Substitutions in a minibinder designed against a Chromobacteriaceae head decoration protein

The starting design was a helical minibinder of 94 residues, modelled with its first two helices lying against the target, a head decoration protein from Chromobacteriaceae.

Target sequence: MESLTINQTLPPQIPLVGKPDEYCETLFVGPAALPAGTILGVATLDDELAVAWHVGDDPLAFVLGVTRHALPAADAGVTSREVGTVAGDCLVALDTLPELQAAQVSAPAKYRHVYRQLSARGIRITERAGD

Starting design: SRRFRRRARVRVYQALLEIEREFYLELKDEGGYSEKELDNFYDDQIDLIDDKMQKLADAGPESDEEVEELKEELKEELREELEELKEEYREAHQ

Folding the sequences together gives this model.
Amino acid sequence: MESLTINQTLPPQIPLVGKPDEYCETLFVGPAALPAGTILGVATLDDELAVAWHVGDDPLAFVLGVTRHALPAADAGVTSREVGTVAGDCLVALDTLPELQAAQVSAPAKYRHVYRQLSARGIRITERAGD
Amino acid sequence: SRRFRRRARVRVYQALLEIEREFYLELKDEGGYSEKELDNFYDDQIDLIDDKMQKLADAGPESDEEVEELKEELKEELREELEELKEEYREAHQ
């Protein structure tokens, strides 16, 4: 029987073009579920937990990374846990980052803020996958 | 190296964003500004930071010492420009 165990792979992940050469950071987050393509950041560089940015929020001061894989909600009692982020030189399609895509229309200044911080980390946004 | 240049970009950008956050929150906390006014202020601050990041790229520092020196110079320039920008917004708001 040829069986590829699907449950070993994480649930949906954002596709990356190229291979990220460097994985910059493990971040700490709270227990809430995080979809793949979640933009994580902090209000100050002293903050211990990164939070998901949503387009309706105030501008996020510091963008720290993007989740590659969905992270399910943590078990009860967990207040802090690690998540790996995309931080290498790579291309990411805009439509895999739904909050950023929404911001392009509804909040252009927030879009530019996040886009440029991702770009400074080597995460480049493309409107066409594979470019 | 490309890894060095990326780390330098992030280090300088974060230092400039700390200053931008200071000025943004100061104006926001004064109260009375519309969301449009605050969005415009934010956009103008980001444009200034982009100018500073272009200067970093053009200078091409090759050592941690050169990066640190340029970072401090760019921070001082940004503070001066943000003070002027902040006053422009206060005067226009009166």

Helix 1 of the binder supplied most of the interface. Near its beginning, R6 formed a salt bridge with target D89, both R6 and V10 rested against target R121, and R9 donated a hydrogen bond to the backbone of target A120. Further along, Y13 lay across target R116, Q117 and A120, Q14 met target L45, L17 sat against target F62 and Q117, E18 touched target L45 and F62, and R21 reached target A61. Helix 2 of the binder faced a basic stretch of target helix. There, Y42 leaned on and hydrogen-bonded to target H113, D43 paired with target R112, and I46 and D50 contacted target R116, with D50 also forming a salt bridge.

All structures and effects described here were computed, with each interface judged by prediction and none measured. Each mutant was made from, and compared with, the best design at that point, called the baseline.

(1) The double mutant R6A, Q14V was predicted to bind far less strongly than the baseline. In binder helix 1, alanine removed the charge that had paired with target D89 and the long side chain that had lain against target R121, while valine shortened the residue facing target L45. The mutant could not be placed on the target with confidence, so its contacts were unknown, and the loss could not be assigned to either substitution alone. Neither was kept.

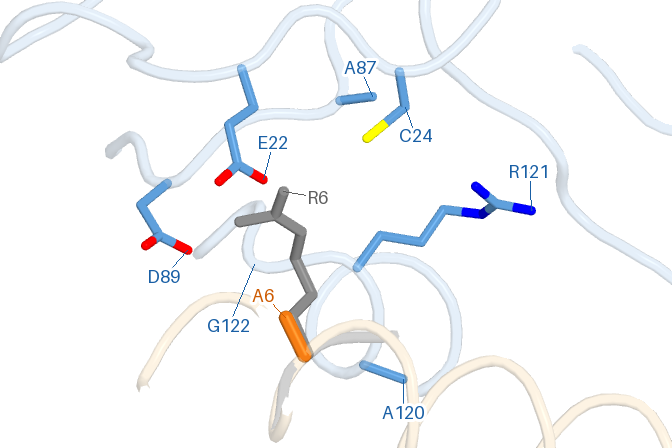
R6A, with the mutant laid onto the earlier design's pose, showing the old side chain in gray, the new one in orange and target residues, including D89 and R121, in blue. Each close-up shows one of several predicted models, with close polar atoms joined by dashes; a bond that most other predictions lack is treated as absent in the text.

(2) With R3W and K28Y, predicted binding weakened greatly. Both positions lay in binder helix 1, where R3 had only grazed target E22 and K28 had made no consistent target contact. No reliable binding arrangement emerged after these basic residues became aromatic, and their sparse original contacts did not explain so large a loss. The baseline was retained.

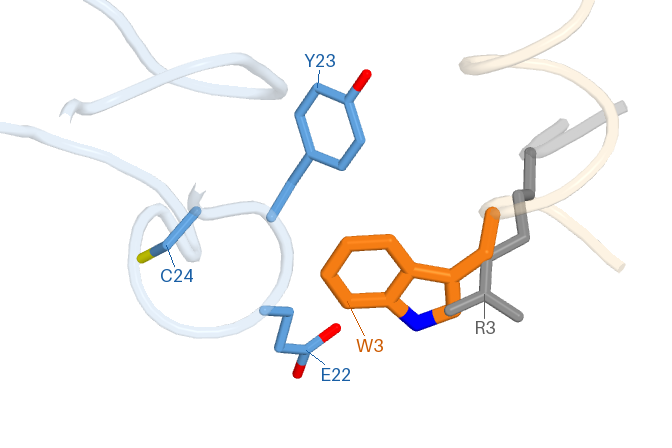
R3W near target E22, Y23 and C24.

(3) The modelled interaction between the target and the L17I mutant was essentially unaffected. Isoleucine, in the middle of binder helix 1, rested against target F62 and Q117 as leucine had. The two side chains are hydrophobic and of equal size, and they appeared interchangeable in this setting. The substitution was not adopted.

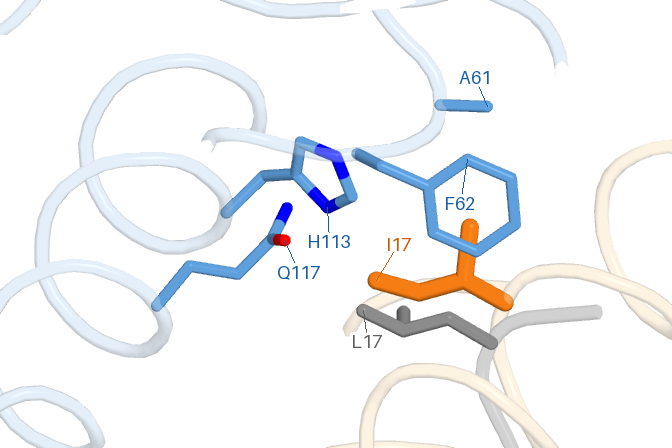
L17I beside target A61, F62, H113 and Q117.

(4) The Y13R mutant was expected to bind much less strongly than the baseline. The binder's tyrosine had covered target R116, Q117 and A120, whereas the arginine mutant had no dependable placement. Losing the ring and bringing a positive charge near target R116 may have been more than the starting interface could absorb. Tyrosine stayed in the baseline.

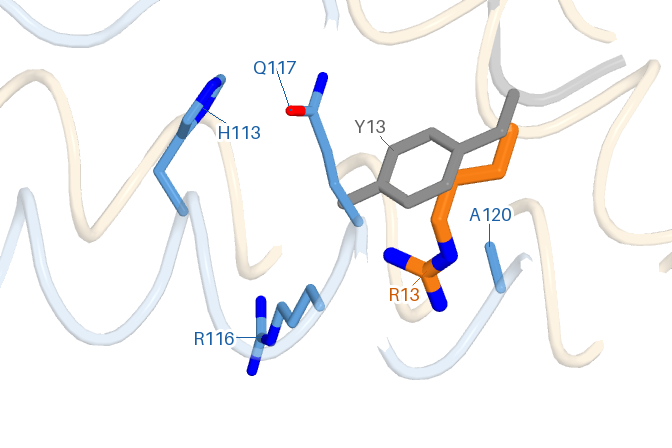
Y13R with target H113, R116, Q117 and A120.

(5) With L17E, computed binding weakened. The binder's leucine had offered a nonpolar surface to target F62 and Q117, and with glutamate the binder's position became uncertain. Since isoleucine had been tolerated, a likely cause was the cost of partly burying a carboxylate beside an aromatic ring. The substitution was discarded.

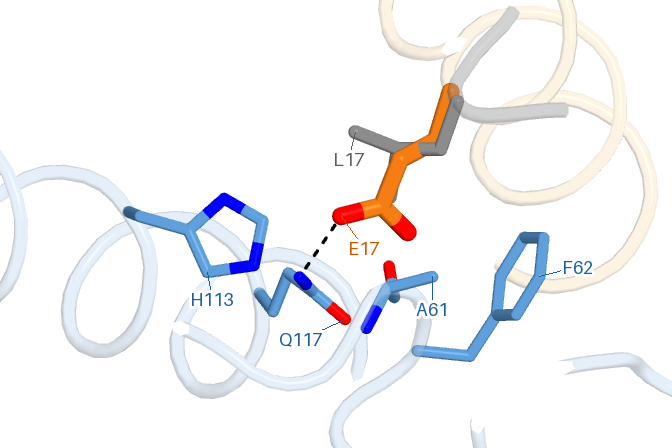
L17E beside target A61, F62, H113 and Q117.

(6) The predicted interaction between the target and the R9L mutant suffered. Arginine in binder helix 1 had hydrogen-bonded to the backbone of target A120, but leucine only brushed that residue. A leucine side chain has no hydrogen-bond donor, which plausibly accounted for the loss, and arginine was retained.

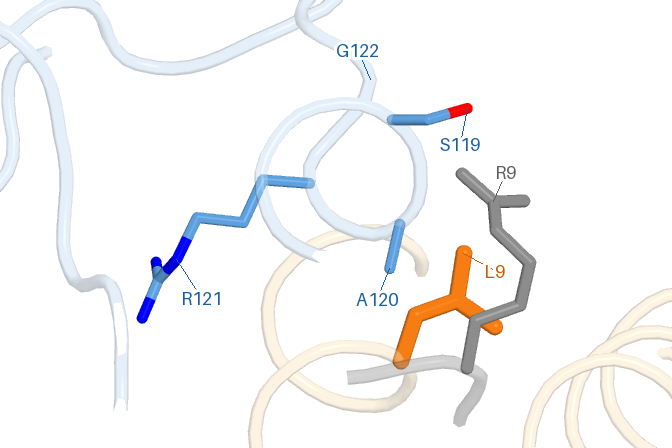
R9L near target S119, A120, R121 and G122.

(7) Binding of the Q14I mutant was computed to be far weaker than that of the baseline. Glutamine in binder helix 1 had lain against target L45, and no trustworthy complex was obtained with isoleucine. Like the valine in mutant 1, isoleucine is nonpolar and branches close to the backbone, so either its shape or the missing amide may have been unsuitable despite the hydrophobic neighbour. It was not kept.

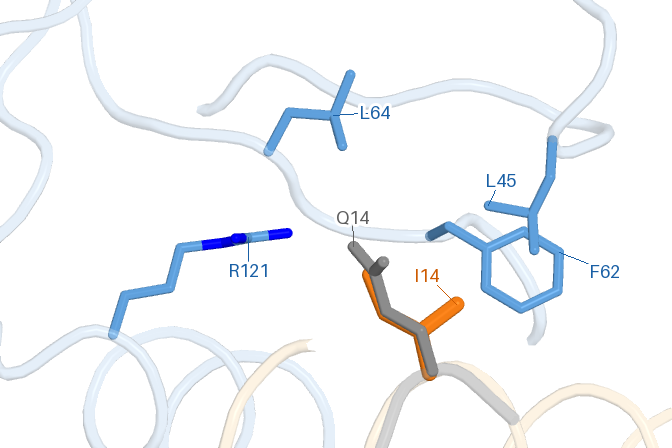
Q14I with target L45, F62, L64 and R121.

(8) With V10W, modelled binding weakened sharply. The compact valine in binder helix 1 had fitted against target R121, while the mutant could not be positioned reliably. The much larger indole may have prevented the helix from approaching the target closely. The baseline was unchanged.

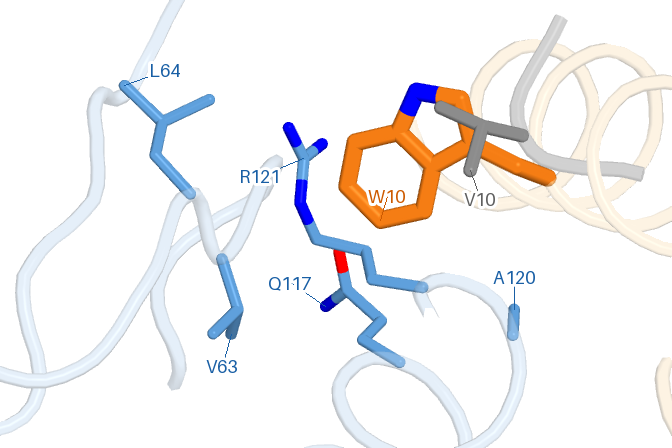
V10W among target V63, L64, Q117, A120 and R121.

(9) The interaction between the target and the R9V mutant was predicted to suffer. The mutant's placement was uncertain, but a valine side chain could not have reproduced the hydrogen bond from binder R9 to the backbone of target A120. Together with R9L, this suggested that the position benefited from a long hydrogen-bond donor. Arginine again stayed.

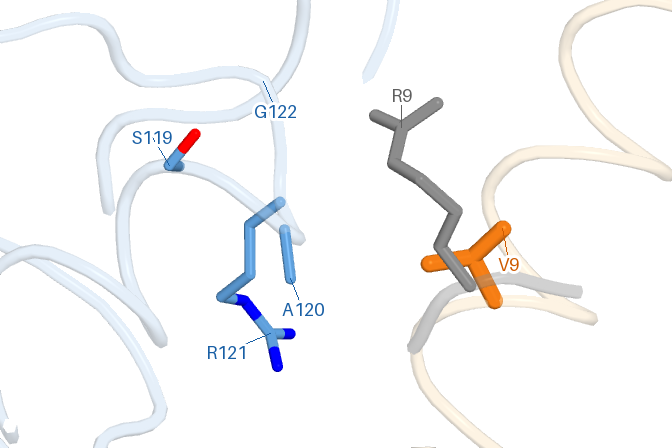
R9V near target S119, A120, R121 and G122.

(10) The D43G mutant was predicted to bind about as strongly as the baseline. In binder helix 2, the aspartate's salt bridge with target R112 gave way to a backbone hydrogen bond with the same residue. Binder D47 took up a salt bridge with that arginine and binder R6 gained contact with target Y23, while binder I46 left target R116. The acid one helical turn away seemed to compensate for the one removed. Glycine was not carried forward.

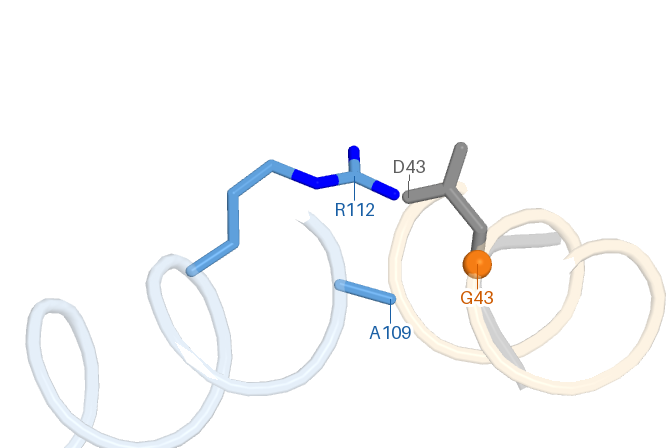
D43G opposite target A109 and R112.

(11) With Y42L and Q45M, both in binder helix 2, predicted binding improved. Tyrosine had lain against and hydrogen-bonded to target H113, whereas the smaller leucine settled on target A109, a suitable nonpolar partner. Binder E20 now hydrogen-bonded to target H113, and target R112 gained a backbone hydrogen bond with binder D43 and contact with binder I46. Binder E18 parted from target L45, and binder I46 from target R116. Position 45 had no consistent target contact before or after, which pointed toward Y42L as the source of the rearrangement, although no mutant separated the two. Both substitutions entered the new baseline.

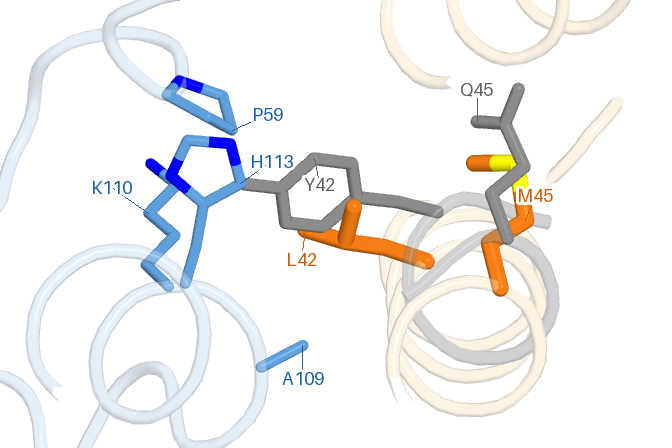
Y42L and Q45M with target P59, A109, K110 and H113.

(12) The computed interaction between the target and the Q14L, L42D mutant suffered. Binder L14 touched target L45 and F62, as glutamine did in this baseline, but binder D42 gave up the contact with target A109 and only skimmed target H113. The hydrogen bonds from binder E20 to target H113 and from binder D43 to target R112 disappeared. Target R116 lost contact with binder Y13, instead pairing with binder D43 and meeting binder I46. A charge at the nonpolar site of position 42 may have undone the preceding rearrangement, though Q14L could also have contributed. Neither was kept.

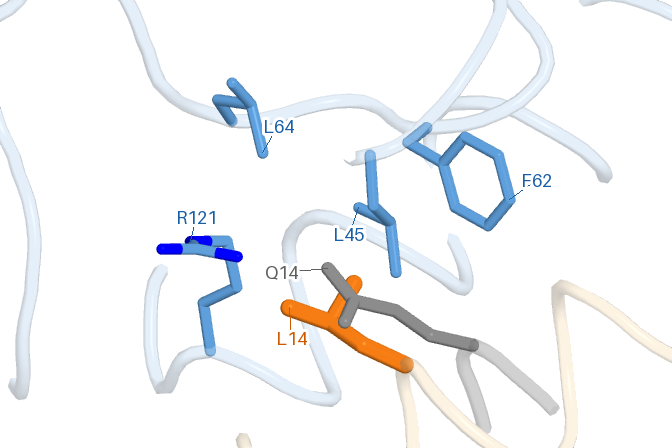
Q14L with target L45, F62, L64 and R121.

(13) The L17I mutant, now made in the baseline carrying Y42L and Q45M, was expected to bind less strongly than that baseline. The binder's leucine had contacted target Q117, while isoleucine met target A61, H113 and Q117. These broader contacts did not explain the decline. Leucine was retained.

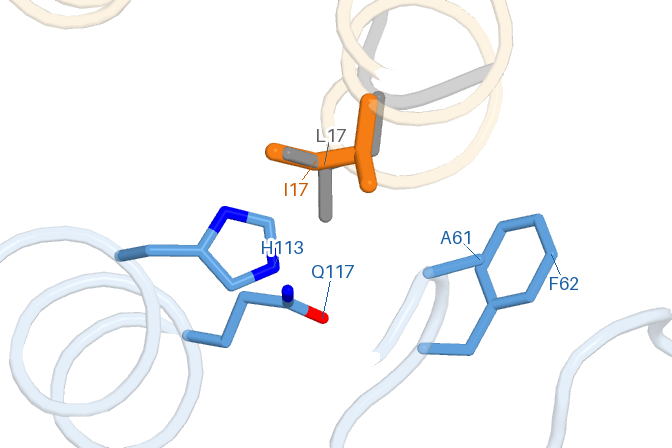
L17I beside target A61, F62, H113 and Q117.

(14) With E37D, modelled binding held roughly steady. This position in binder helix 2 made no consistent contact with the target as either residue. Shortening the side chain while preserving its charge presumably left the interface undisturbed, and the baseline stayed as it was.

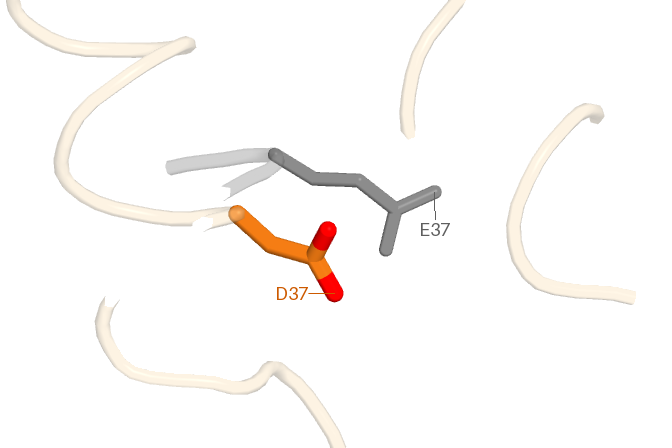
E37D, with no target residue close enough to be drawn.

(15) The predicted interaction with the target benefited when Y13R was made in the Y42L, Q45M baseline. Tyrosine had lain across target R116, Q117 and A120, whereas arginine only lightly touched target R116 and A120. Nearby, binder R9 lost its hydrogen bond to target A120 and binder V10 left target R121. Elsewhere, binder Y24, D39 and D43 gained contact with target D58, A107 and A109, respectively. The gain therefore seemed to come from a shift in how the binder sat more than from the arginine's own contacts. The altered helix 2 may have allowed a shift that was unavailable in mutant 4. Y13R was carried forward.

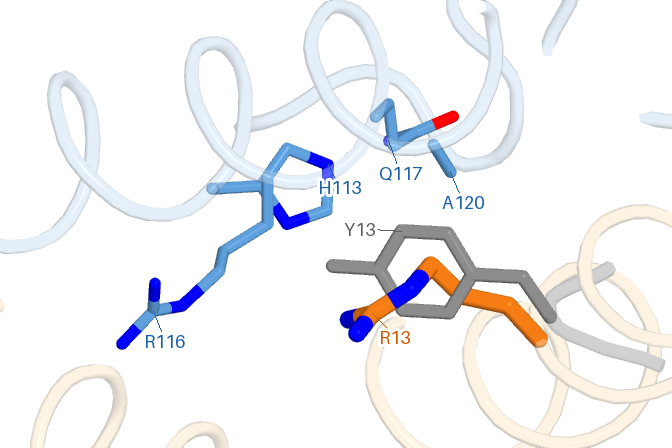
Y13R with target H113, R116, Q117 and A120.

(16) The L17I mutant of the baseline carrying Y13R, Y42L and Q45M was predicted to bind more strongly than that baseline. Leucine had contacted target Q117, and isoleucine added target F62 and H113. Binder R6 gained contact with target Y23 and R121, and binder R9 recovered its hydrogen bond to the backbone of target A120. In exchange, binder R21 lost a hydrogen bond to the backbone of target P59 and contact with target A61, and binder Y24 left target D58. Because L17I had been neutral in mutant 3 and unfavorable in mutant 13, its shape apparently helped only once arginine occupied position 13, one turn away. The substitution was kept.

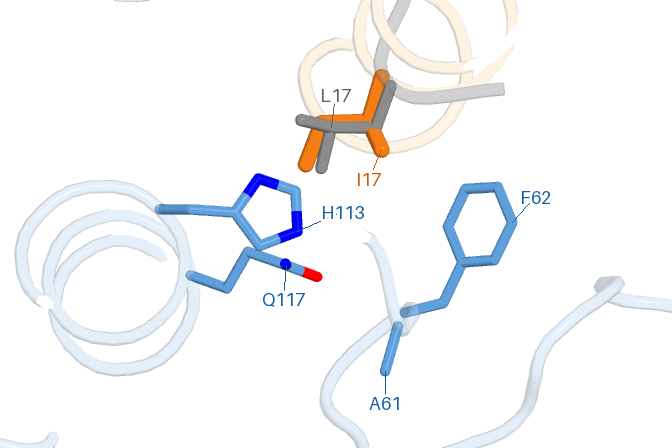
L17I beside target A61, F62, H113 and Q117.

Mutant 16, carrying Y13R, L17I, Y42L and Q45M, was the best design overall. Its predicted binding was far better than that of the starting design, and its interface was modelled with confidence.

Final design: SRRFRRRARVRVRQALIEIEREFYLELKDEGGYSEKELDNFLDDMIDLIDDKMQKLADAGPESDEEVEELKEELKEELREELEELKEEYREAHQ

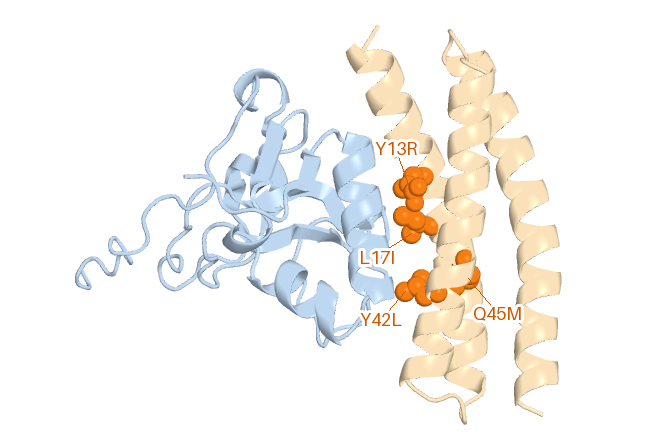
The whole final complex, with the target in pale blue, the binder in pale orange and the side chains of Y13R, L17I, Y42L and Q45M as orange spheres.

Along binder helix 1, the predictions favored a long hydrogen-bond donor at position 9 for the backbone of target A120, a compact residue at 10 against target A120 and R121, glutamine at 14 beside target L45 and F62, and an aliphatic residue at 17 among target F62, H113 and Q117. The best model also retained the salt bridge from binder R6 to target D89, placed binder E20, R21 and Y24 against target L60, and joined binder E20 to target H113 by a hydrogen bond, although none of these binder positions was varied alone.

Along binder helix 2, the favored design had leucine at 42, introduced together with M45, against target P59, L60 and A109, and isoleucine at 46 against target R112 and H113. Acids at binder positions 43, 47 and 50 paired with target R112, the last also with target R116, though the acid at 43 had been dispensable in the starting design.

The predictions argued against leucine or valine at binder position 9, tryptophan at 10, isoleucine at 14 and an acid at 17, and, less certainly, against other aliphatic residues at 14 or an acid at 42. They favored arginine at 13 only after helix 2 had changed, despite its closeness to the like charge of target R116, and isoleucine at 17 only once that arginine was present.